Antibody substitutions against a cyanobacterial DUF433 protein

A histidine near the end of a helix, flanked by arginine and leucine, marks the site on this target, a DUF433 domain-containing protein from Cyanophyceae. The binder is an antibody Fv. All structures and binding outcomes here are computed, not measured.

Target: MCQPESSFHFPDRQAMNMTLDELRTHLLALTPAEKTEIVHLLVQSLGNSWPGIEKVSGVVGGDACLVGTRIPVWDLVQYRHLGASDAKILEAYPQLTATHLAQAWSYAEAHPEEIQRAIEQNEAA

Starting design: VH: EVQLQESGPGLVQPSQSLSITCTVSGFSRKIQWMHWVRQSPGKGLEWLGVILPGDFAAYNAAFISRLSISKDNSKSQVFFKMNSLQTNDTAIYFCVRMRLQSKIPDYWGQGTLVTVSA VL: DVLMTQTPLSLPVSLGDQASISCRSSQTLLNRDGYTNLEWYLQKPGQSPKLLIYKVSYRASGVPDRFSGSGSGTDFTLKISRVEAADLGVYYCFQLGADTSTFGGGTKLEIK

Structure prediction before any mutation:
């Protein structure tokens, strides 16, 4: 052991110097307010790499779609806003799974303005 | 611009089938939610059914036993078929693209008059 | 299917009067996310129906502010604060659903 524990040398903030396990330890030690702030930043940083969602040029005008489909998140949101249950939506879109819907709802909750804009753009055209 | 145009037979004899084609132009995407509505002097506006972007359709319960709605995205057409017509089925039939969450008005076809007469 | 009951069937008015039209549904129109897709349409003679109000109380584009919608659950009202000649015609309430949708029976707004 090169140093006593009472004189800890904390890692630099550069990404190369910290493992995911070490980062997890620091994150779990945060206050609830600090955790909330970090969750918000991480959600914003996910962008077009959101789990189960992709934006592909030329596919539904580049709108957020479920990966491997041409089904845009905003279309599913419209159906839900009309009062459709998840079961009804899966009946109408048999290529979808419950996992697809959960991913769509998570995306829409995090991106409400994007989804509303896409709905309005589709209805205008 | 978006346009909807119904094409139907005009005159139909009782007990025969009705087929109406709605031709859709001006959309940049596949046919979305397309509704069918009719209007008669005795009942005003009646909602008949809807077809969603897939092949799924939903129908007014009073018509479900004799009505089918389908589409062909490659031709930008929606098809309405109703069996066993009677004289009280005389009406103007519309295809309609209804707005769901927008303050922009709906797109209605011109309507096609169908008269059921012996 | 949801039944929509509209009253009155005929509403004679003088120009400048306030008009009020009622619409009741056979079941709540409040859905799981707190939305209510209750709409009002006006059909003038010789024209297709035109959307006036969506989501109970939001005016469609170009609709004057003398038109207002209100209500919740199963009971909804359209009010016209000062009737003009252009407002005459048949008014329909409409519930837009995820499965089936329903028009009310209509209310003819006409001059006394």
């Amino acid at each position: 052991m090169c140093q006593p524990e009472s004189s800890f040398h904390f890692p630099d903030r550069q990404a190369m110097n910290m493992t995911l396990d070490e980062l997890r330890t620091h994150l779990l030690a945060l206050t609830p307010a600090e955790k909330t702030e970090i969750v918000h930043l991480l959600v914003q940083s996910l962008g077009n790499s959101w789990p189960g969602i992709e934006k592909v040029s030329g596919v539904v005008g580049g709108d957020a779609c479920l990966v491997g489909t041409r089904i845009p998140v905003w279309d599913l949101v419209q159906y839900r806003h009309l009062g459709a249950s998840d079961a009804k939506i899966l009946e109408a879109y048999p290529q979808l799974t419950a996992t697809h819907l959960a991913q769509a709802w998570s995306y829409a909750e995090a991106h409400p303005e994007e989804i509303q804009r896409a709905i309005e753009q589709n209805e205008a055209a | 611009e978006v346009q909807l145009q119904e094409s139907g037979p005009g005159l139909v004899q009782p007990s025969q089938s009705l087929s109406i084609t709605c031709t859709v132009s001006g959309f940049s995407r596949k046919i979305q939610w397309m509704h069918w509505v009719r209007q008669s002097p005795g009942k005003g506006l009646e909602w008949l059914g809807v077809i969603l972007p897939g092949d799924f359709a939903a129908y007014n319960a009073a018509f479900i036993s004799r009505l089918s709605i389908s589409k062909d995205n490659s031709k930008s057409q929606v098809f309405f078929k109703m069996n066993s017509l009677q004289t009280n089925d005389t009406a103007i039939y519309f295809c309609v693209r209804m707005r769901l969450q927008s303050k922009i008005p709906d797109y209605w076809g011109q309507g096609t008059l169908v008269t059921v007469s012996a | 299917d949801v039944l929509m009951t509209q009253t009155p069937l005929s509403l004679p008015v003088s120009l400048g009067d306030q008009a009020s039209i009622s619409c009741r549904s056979s079941q709540t129109l409040l859905n799981r996310d707190g939305y209510t897709n209750l709409e009002w349409y006006l059909q003038k003679p010789g024209q297709s129906p035109k959307l006036l109000i969506y989501k109970v109380s939001y005016r469609a584009s170009g609709v004057p502010d003398r038109f207002s919608g209100s209500g919740s659950g199963t009971d909804f009202t359209l009010k016209i604060s000062r009737v003009e000649a252009a407002d005459l015609g048949v008014y329909y309430c409409f519930q837009l659903g995820a499965d089936t949708s329903t028009f009310g029976g209509g209310t003819k707004l006409e001059i006394k």

H: and L: mark the binder's heavy and light chains, each numbered sequentially, and unprefixed residues are the target's. Initially, the light chain meets Arg80, His81 and Leu82, while CDR-H3 reaches Glu123. Each round modifies the baseline, the best design so far.

Round 1. H:Phe56→Tyr + L:Asn37→Phe changes a CDR-H2 ring lying against Glu91 and Ala92 and a CDR-L1 amide hydrogen-bonded to the His81 backbone. The pair is favorable for predicted binding and becomes the baseline. H:Tyr56 keeps the same neighbors, while L:Phe37 covers His81 and Leu82. Burying these side chains may be worth more than the lost hydrogen bond.

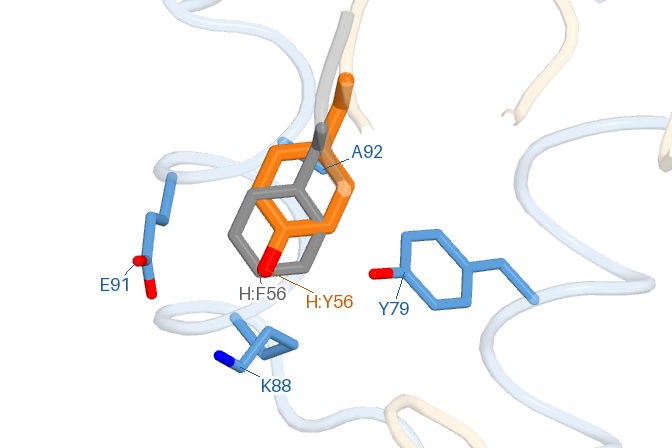
H:Phe56→Tyr near Lys88, Glu91 and Ala92, with the old side chain gray, the new orange and target residues blue. Throughout, dashed lines are the polar contacts of just the one model drawn; only those that persist from model to model count as bonds in the text.

Round 2. H:Arg29→Leu + H:Trp33→Tyr + L:Phe37→His is evaluated. In CDR-H1, the arginine pairs with Asp63, and the tryptophan hydrogen-bonds to Asp75 and rests against Tyr79 and Leu82. The phenylalanine covers His81 and Leu82. The result is a far looser predicted binder than the baseline. No reliable pose emerges, so lost burial and charge pairing are only possible explanations.

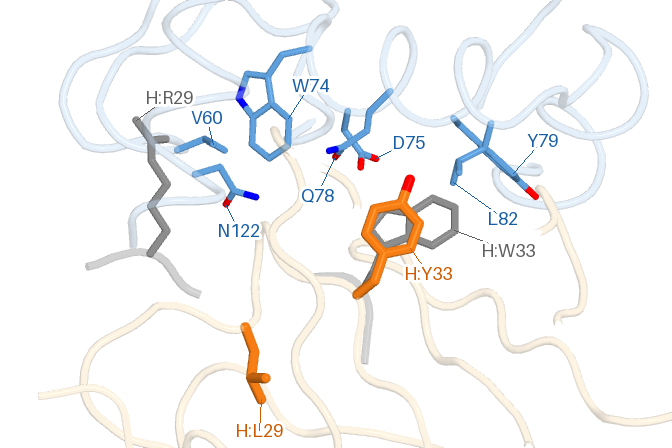
H:Trp33→Tyr + H:Arg29→Leu, overlaid on the baseline pose near Asp75, Tyr79, Leu82 and Asn122.

Round 3. H:Gln32→Phe + H:Arg99→Asn + L:Asp33→Glu replaces a CDR-H1 contact with Asn122, a CDR-H3 hydrogen bond to the Glu123 backbone and a CDR-L1 contact with His81. The set boosts modelled binding and is carried forward. H:Phe32 has no stable partner, H:Asn99 still touches Glu123, and L:Glu33 forms a salt bridge with Arg80. Glutamate's extra methylene plausibly makes that charge easier to reach.

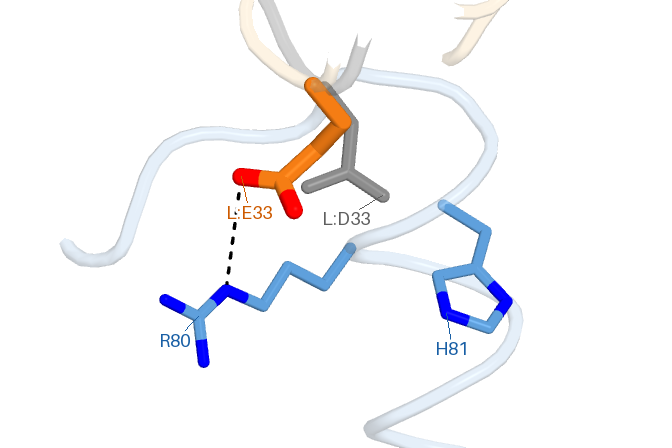
L:Asp33→Glu beside Arg80 and His81.

Round 4. H:Tyr107→Leu + L:Arg32→Lys + L:Phe37→Glu alters a CDR-H3 hydrogen bond to the Glu123 backbone, CDR-L1 contacts with Gly83 and Ser85, and the ring over His81 and Leu82. It is strongly unfavorable for predicted binding. H:Leu107 disengages and L:Glu37 keeps only Leu82, though L:Lys32 bonds to the Ala84 backbone. Placing a carboxylate against leucine is probably costly.

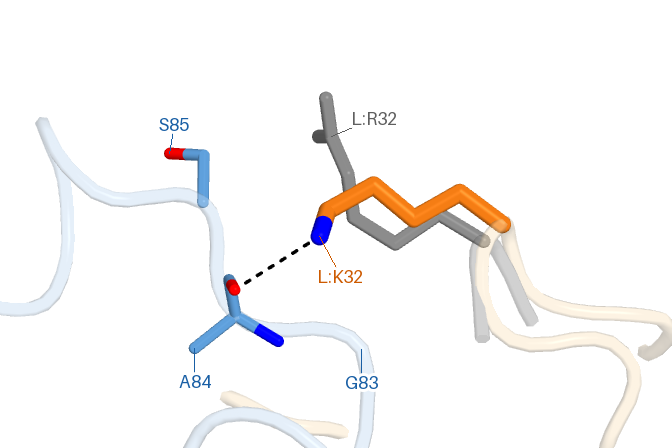
L:Arg32→Lys beside Gly83, Ala84 and Ser85.

Round 5. Under evaluation is H:Tyr56→Phe + H:Leu100→Phe + L:Phe37→Val. The baseline tyrosine now hydrogen-bonds to Lys88, the CDR-H3 leucine meets Gln78, Leu82 and Glu123, and the phenylalanine covers His81 and Leu82. The variant is predicted to bind far more loosely. H:Phe56 retains only Ala92, H:Phe100 lies against His81 and Leu82 without bonding to Glu123, and L:Val37 seems too short to reach the target.

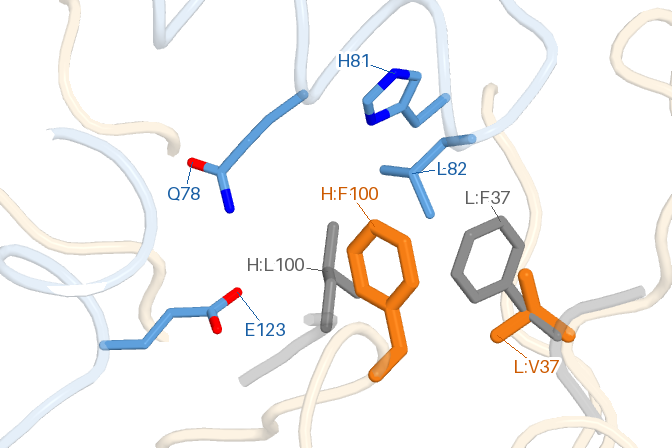
H:Leu100→Phe + L:Phe37→Val with Gln78, His81, Leu82 and Glu123.

Round 6. L:Glu33→Asp + L:Phe37→Tyr shortens the partner of Arg80 and adds a hydroxyl to the ring over His81 and Leu82. This sharply reduces computed binding. L:Asp33 only grazes His81, and L:Tyr37 holds no lasting contact. Since earlier baselines tolerate aspartate, a poorly accommodated hydroxyl may compound the lost salt bridge.

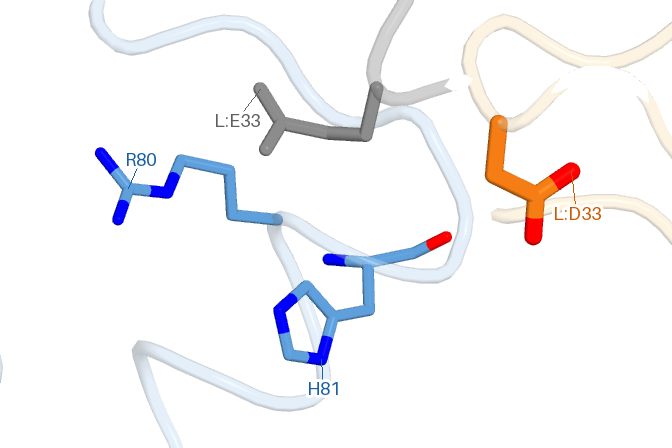
L:Glu33→Asp beside Arg80 and His81.

Round 7. L:Glu33→Leu + L:Phe37→Val + L:Asp99→Ser replaces the partner of Arg80, the ring over His81 and Leu82, and a CDR-L3 acid paired with Lys88. The set is highly unfavorable for predicted binding. The complex cannot be modelled confidently, but removing both acids presumably sacrifices charge complementarity.

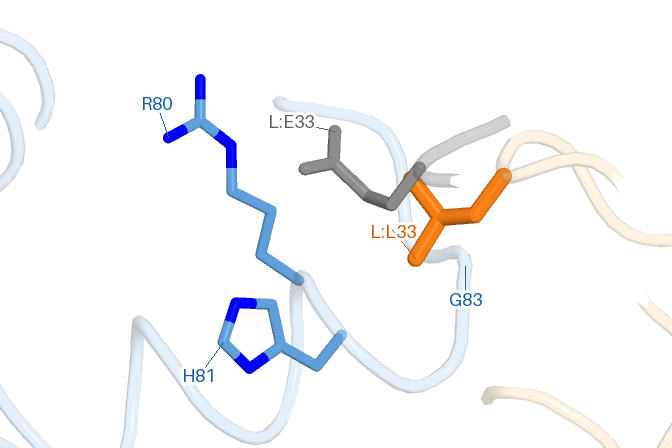
L:Glu33→Leu with Arg80, His81 and Gly83.

Round 8. The candidate is H:Ile31→Leu + H:Lys103→Leu + H:Pro105→Leu. The CDR-H1 isoleucine touches Val60, while neither CDR-H3 residue has a consistent partner. The result is a tighter predicted binder and the new baseline. H:Leu31 nestles among Val60, Pro72, Trp74 and Asp75, its backbone bonding to Asn122. H:Leu103 joins the cover over His81 and Leu82, and H:Leu105 stays unengaged. Broader nonpolar burial likely explains the gain.

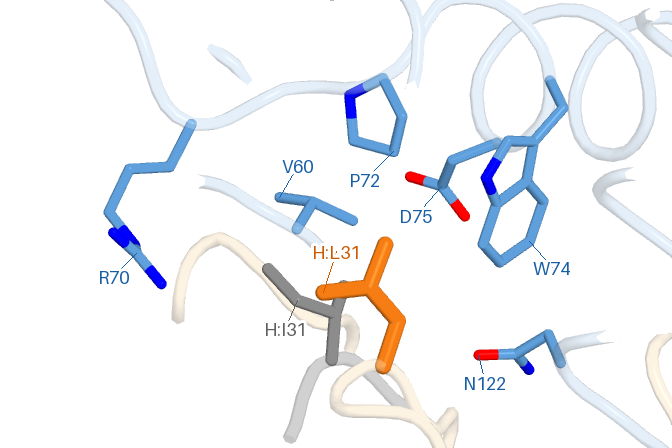
H:Ile31→Leu among Val60, Pro72, Trp74, Asp75 and Asn122.

Round 9. H:Arg29→Leu + H:Leu31→Ser + L:Arg32→Ser changes an arginine now skimming Val60, Gly61 and Asn122, the leucine against Pro72 and Trp74, and the arginine along Gly83 and Ser85. Together they greatly reduce modelled binding. H:Leu29 loses touch and both serines make only glancing contact, probably lacking the bulk to cover these surfaces.

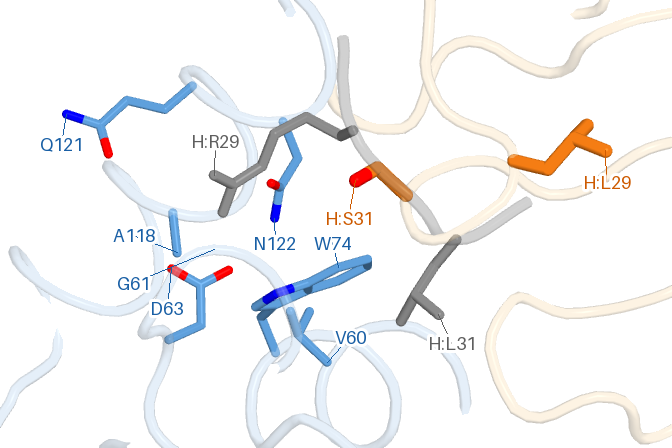
H:Leu31→Ser + H:Arg29→Leu near Val60, Trp74 and Asn122.

Round 10. H:Pro53→Thr + H:Met98→Val + H:Leu103→Ile alters a CDR-H2 proline brushing Asp75 and Tyr93, a CDR-H3 methionine brushing Glu123, and the leucine on His81 and Leu82. It is roughly neutral for predicted binding, so the baseline stays. H:Thr53 hydrogen-bonds to Asp75 and Tyr93, H:Val98 remains peripheral, and H:Ile103 meets Gln78 and Leu82. Packing lost elsewhere at Asp75 and Glu123 may offset the new bonds.

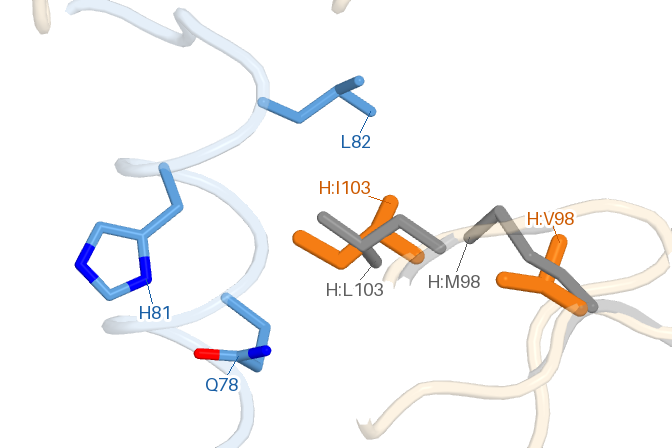
H:Leu103→Ile + H:Met98→Val with Gln78, His81 and Leu82.

Round 11. Next is H:Lys30→His + H:Leu52→Gln + H:Tyr56→Phe. The CDR-H1 lysine skims Val60, Gly61 and Asn122, the CDR-H2 leucine rests on Tyr79, and the tyrosine bonds to Lys88. The variant is a much looser computed binder. H:His30 touches Val60, H:Gln52 bonds to Tyr93, and H:Phe56 meets Ala92 and Tyr93. These contacts apparently cannot replace the old ones, especially as H:Leu31 also leaves Pro72, Trp74 and Asp75.

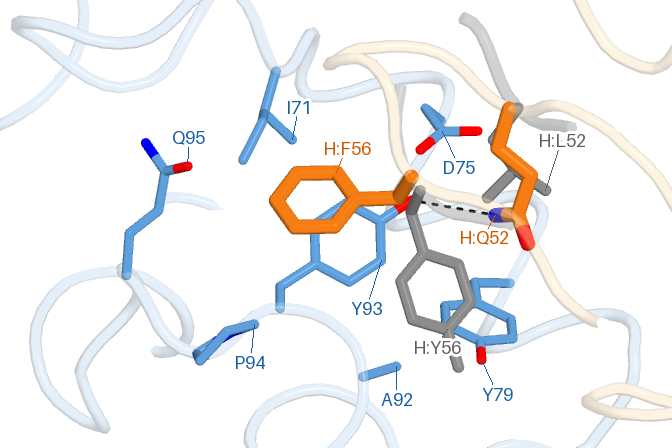
H:Tyr56→Phe + H:Leu52→Gln near Tyr79, Ala92 and Tyr93, with the baseline overlaid on the variant's pose.

Round 12. H:Gly26→Ala + H:Gly54→Arg + L:Tyr35→Trp enlarges CDR-H1 and CDR-H2 glycines grazing Ala125 and Tyr93, respectively, and a CDR-L1 ring on His81. This reduces predicted binding. H:Ala26 is unengaged, H:Arg54 bonds to the Thr69 and Arg70 backbones, and L:Trp35 keeps His81. The cost may lie elsewhere, as H:Trp33 loses its Asp75 bond and L:Glu33 its Arg80 salt bridge.

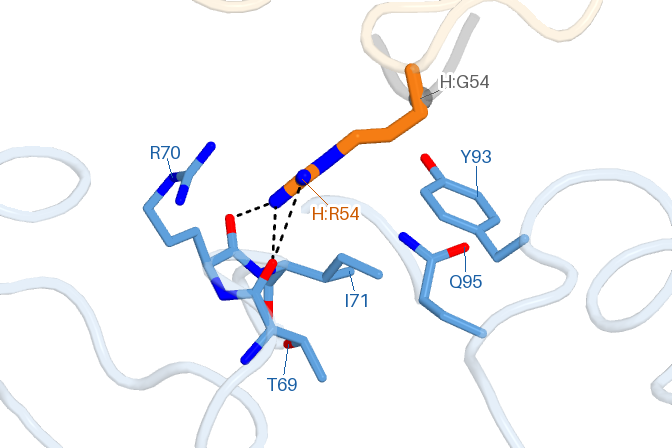
H:Gly54→Arg with Thr69, Arg70, Ile71 and Tyr93.

Round 13. H:Arg29→Thr + H:Trp33→Lys + H:Pro53→Tyr replaces the arginine skimming Val60, the indole meeting Asp75, Tyr79 and Leu82, and the proline brushing Asp75 and Tyr93. It is very unfavorable for modelled binding. No trustworthy pose is available to explain this, though lysine is unlikely to replace the indole's broad, flat face.

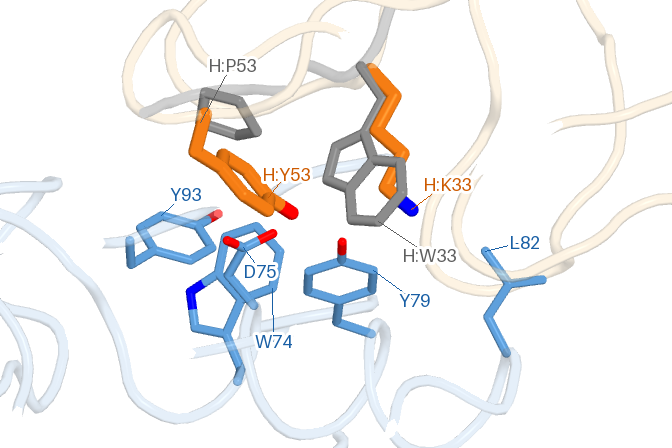
H:Trp33→Lys + H:Pro53→Tyr, overlaid on the baseline pose near Asp75, Tyr79, Leu82 and Tyr93.

Round 14. H:Gly26→Glu + H:Arg29→Leu + L:Arg32→Ile is evaluated at residues that respectively graze Ala125, skim Val60, and lie along Gly83 and Ser85. The variant is expected to bind far more loosely than the baseline. None of the new residues holds a contact, the pose moves, and H:Leu31 leaves Pro72, Trp74 and Asp75. These edge positions may help orient the binder.

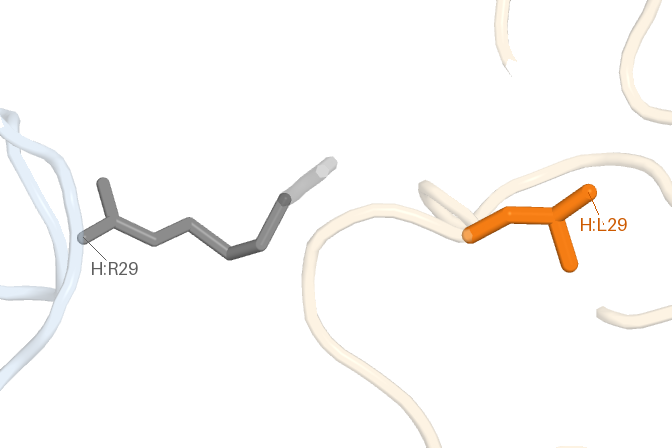
H:Arg29→Leu, with the baseline overlaid on the variant's pose.

The best design is the round 8 baseline, predicted to bind far better than the start, with a confidently modelled interface. It carries H:Ile31→Leu + H:Gln32→Phe + H:Phe56→Tyr + H:Arg99→Asn + H:Lys103→Leu + H:Pro105→Leu + L:Asp33→Glu + L:Asn37→Phe.

Final design: VH: EVQLQESGPGLVQPSQSLSITCTVSGFSRKLFWMHWVRQSPGKGLEWLGVILPGDYAAYNAAFISRLSISKDNSKSQVFFKMNSLQTNDTAIYFCVRMNLQSLILDYWGQGTLVTVSA VL: DVLMTQTPLSLPVSLGDQASISCRSSQTLLNREGYTFLEWYLQKPGQSPKLLIYKVSYRASGVPDRFSGSGSGTDFTLKISRVEAADLGVYYCFQLGADTSTFGGGTKLEIK

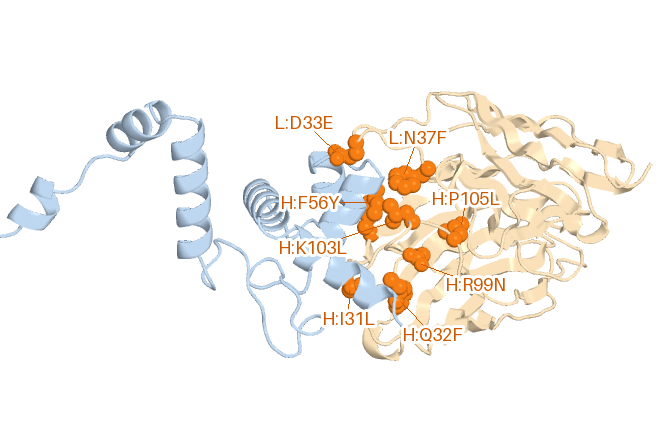
The final complex, with the target pale blue, the binder pale orange and side chains differing from the start as orange spheres.

No substitution is tested alone, so individual preferences remain inferences. The predictions favor nonpolar cover over His81 and Leu82 from L:Phe37 and an aliphatic residue at H:103, with H:Leu31 against Val60, Pro72 and Trp74, and H:Trp33 and H:Leu52 against Tyr79. Around this core, they favor L:Glu33 facing Arg80, L:Asp99 and the H:Tyr56 hydroxyl facing Lys88, and CDR-H3 backbone bonding to Glu123. They disfavor smaller or more polar residues at L:37 and H:31, replacing H:Trp33 or the flanking H:Arg29 and L:Arg32, and adding hydrogen bonds at the expense of established packing and salt bridges.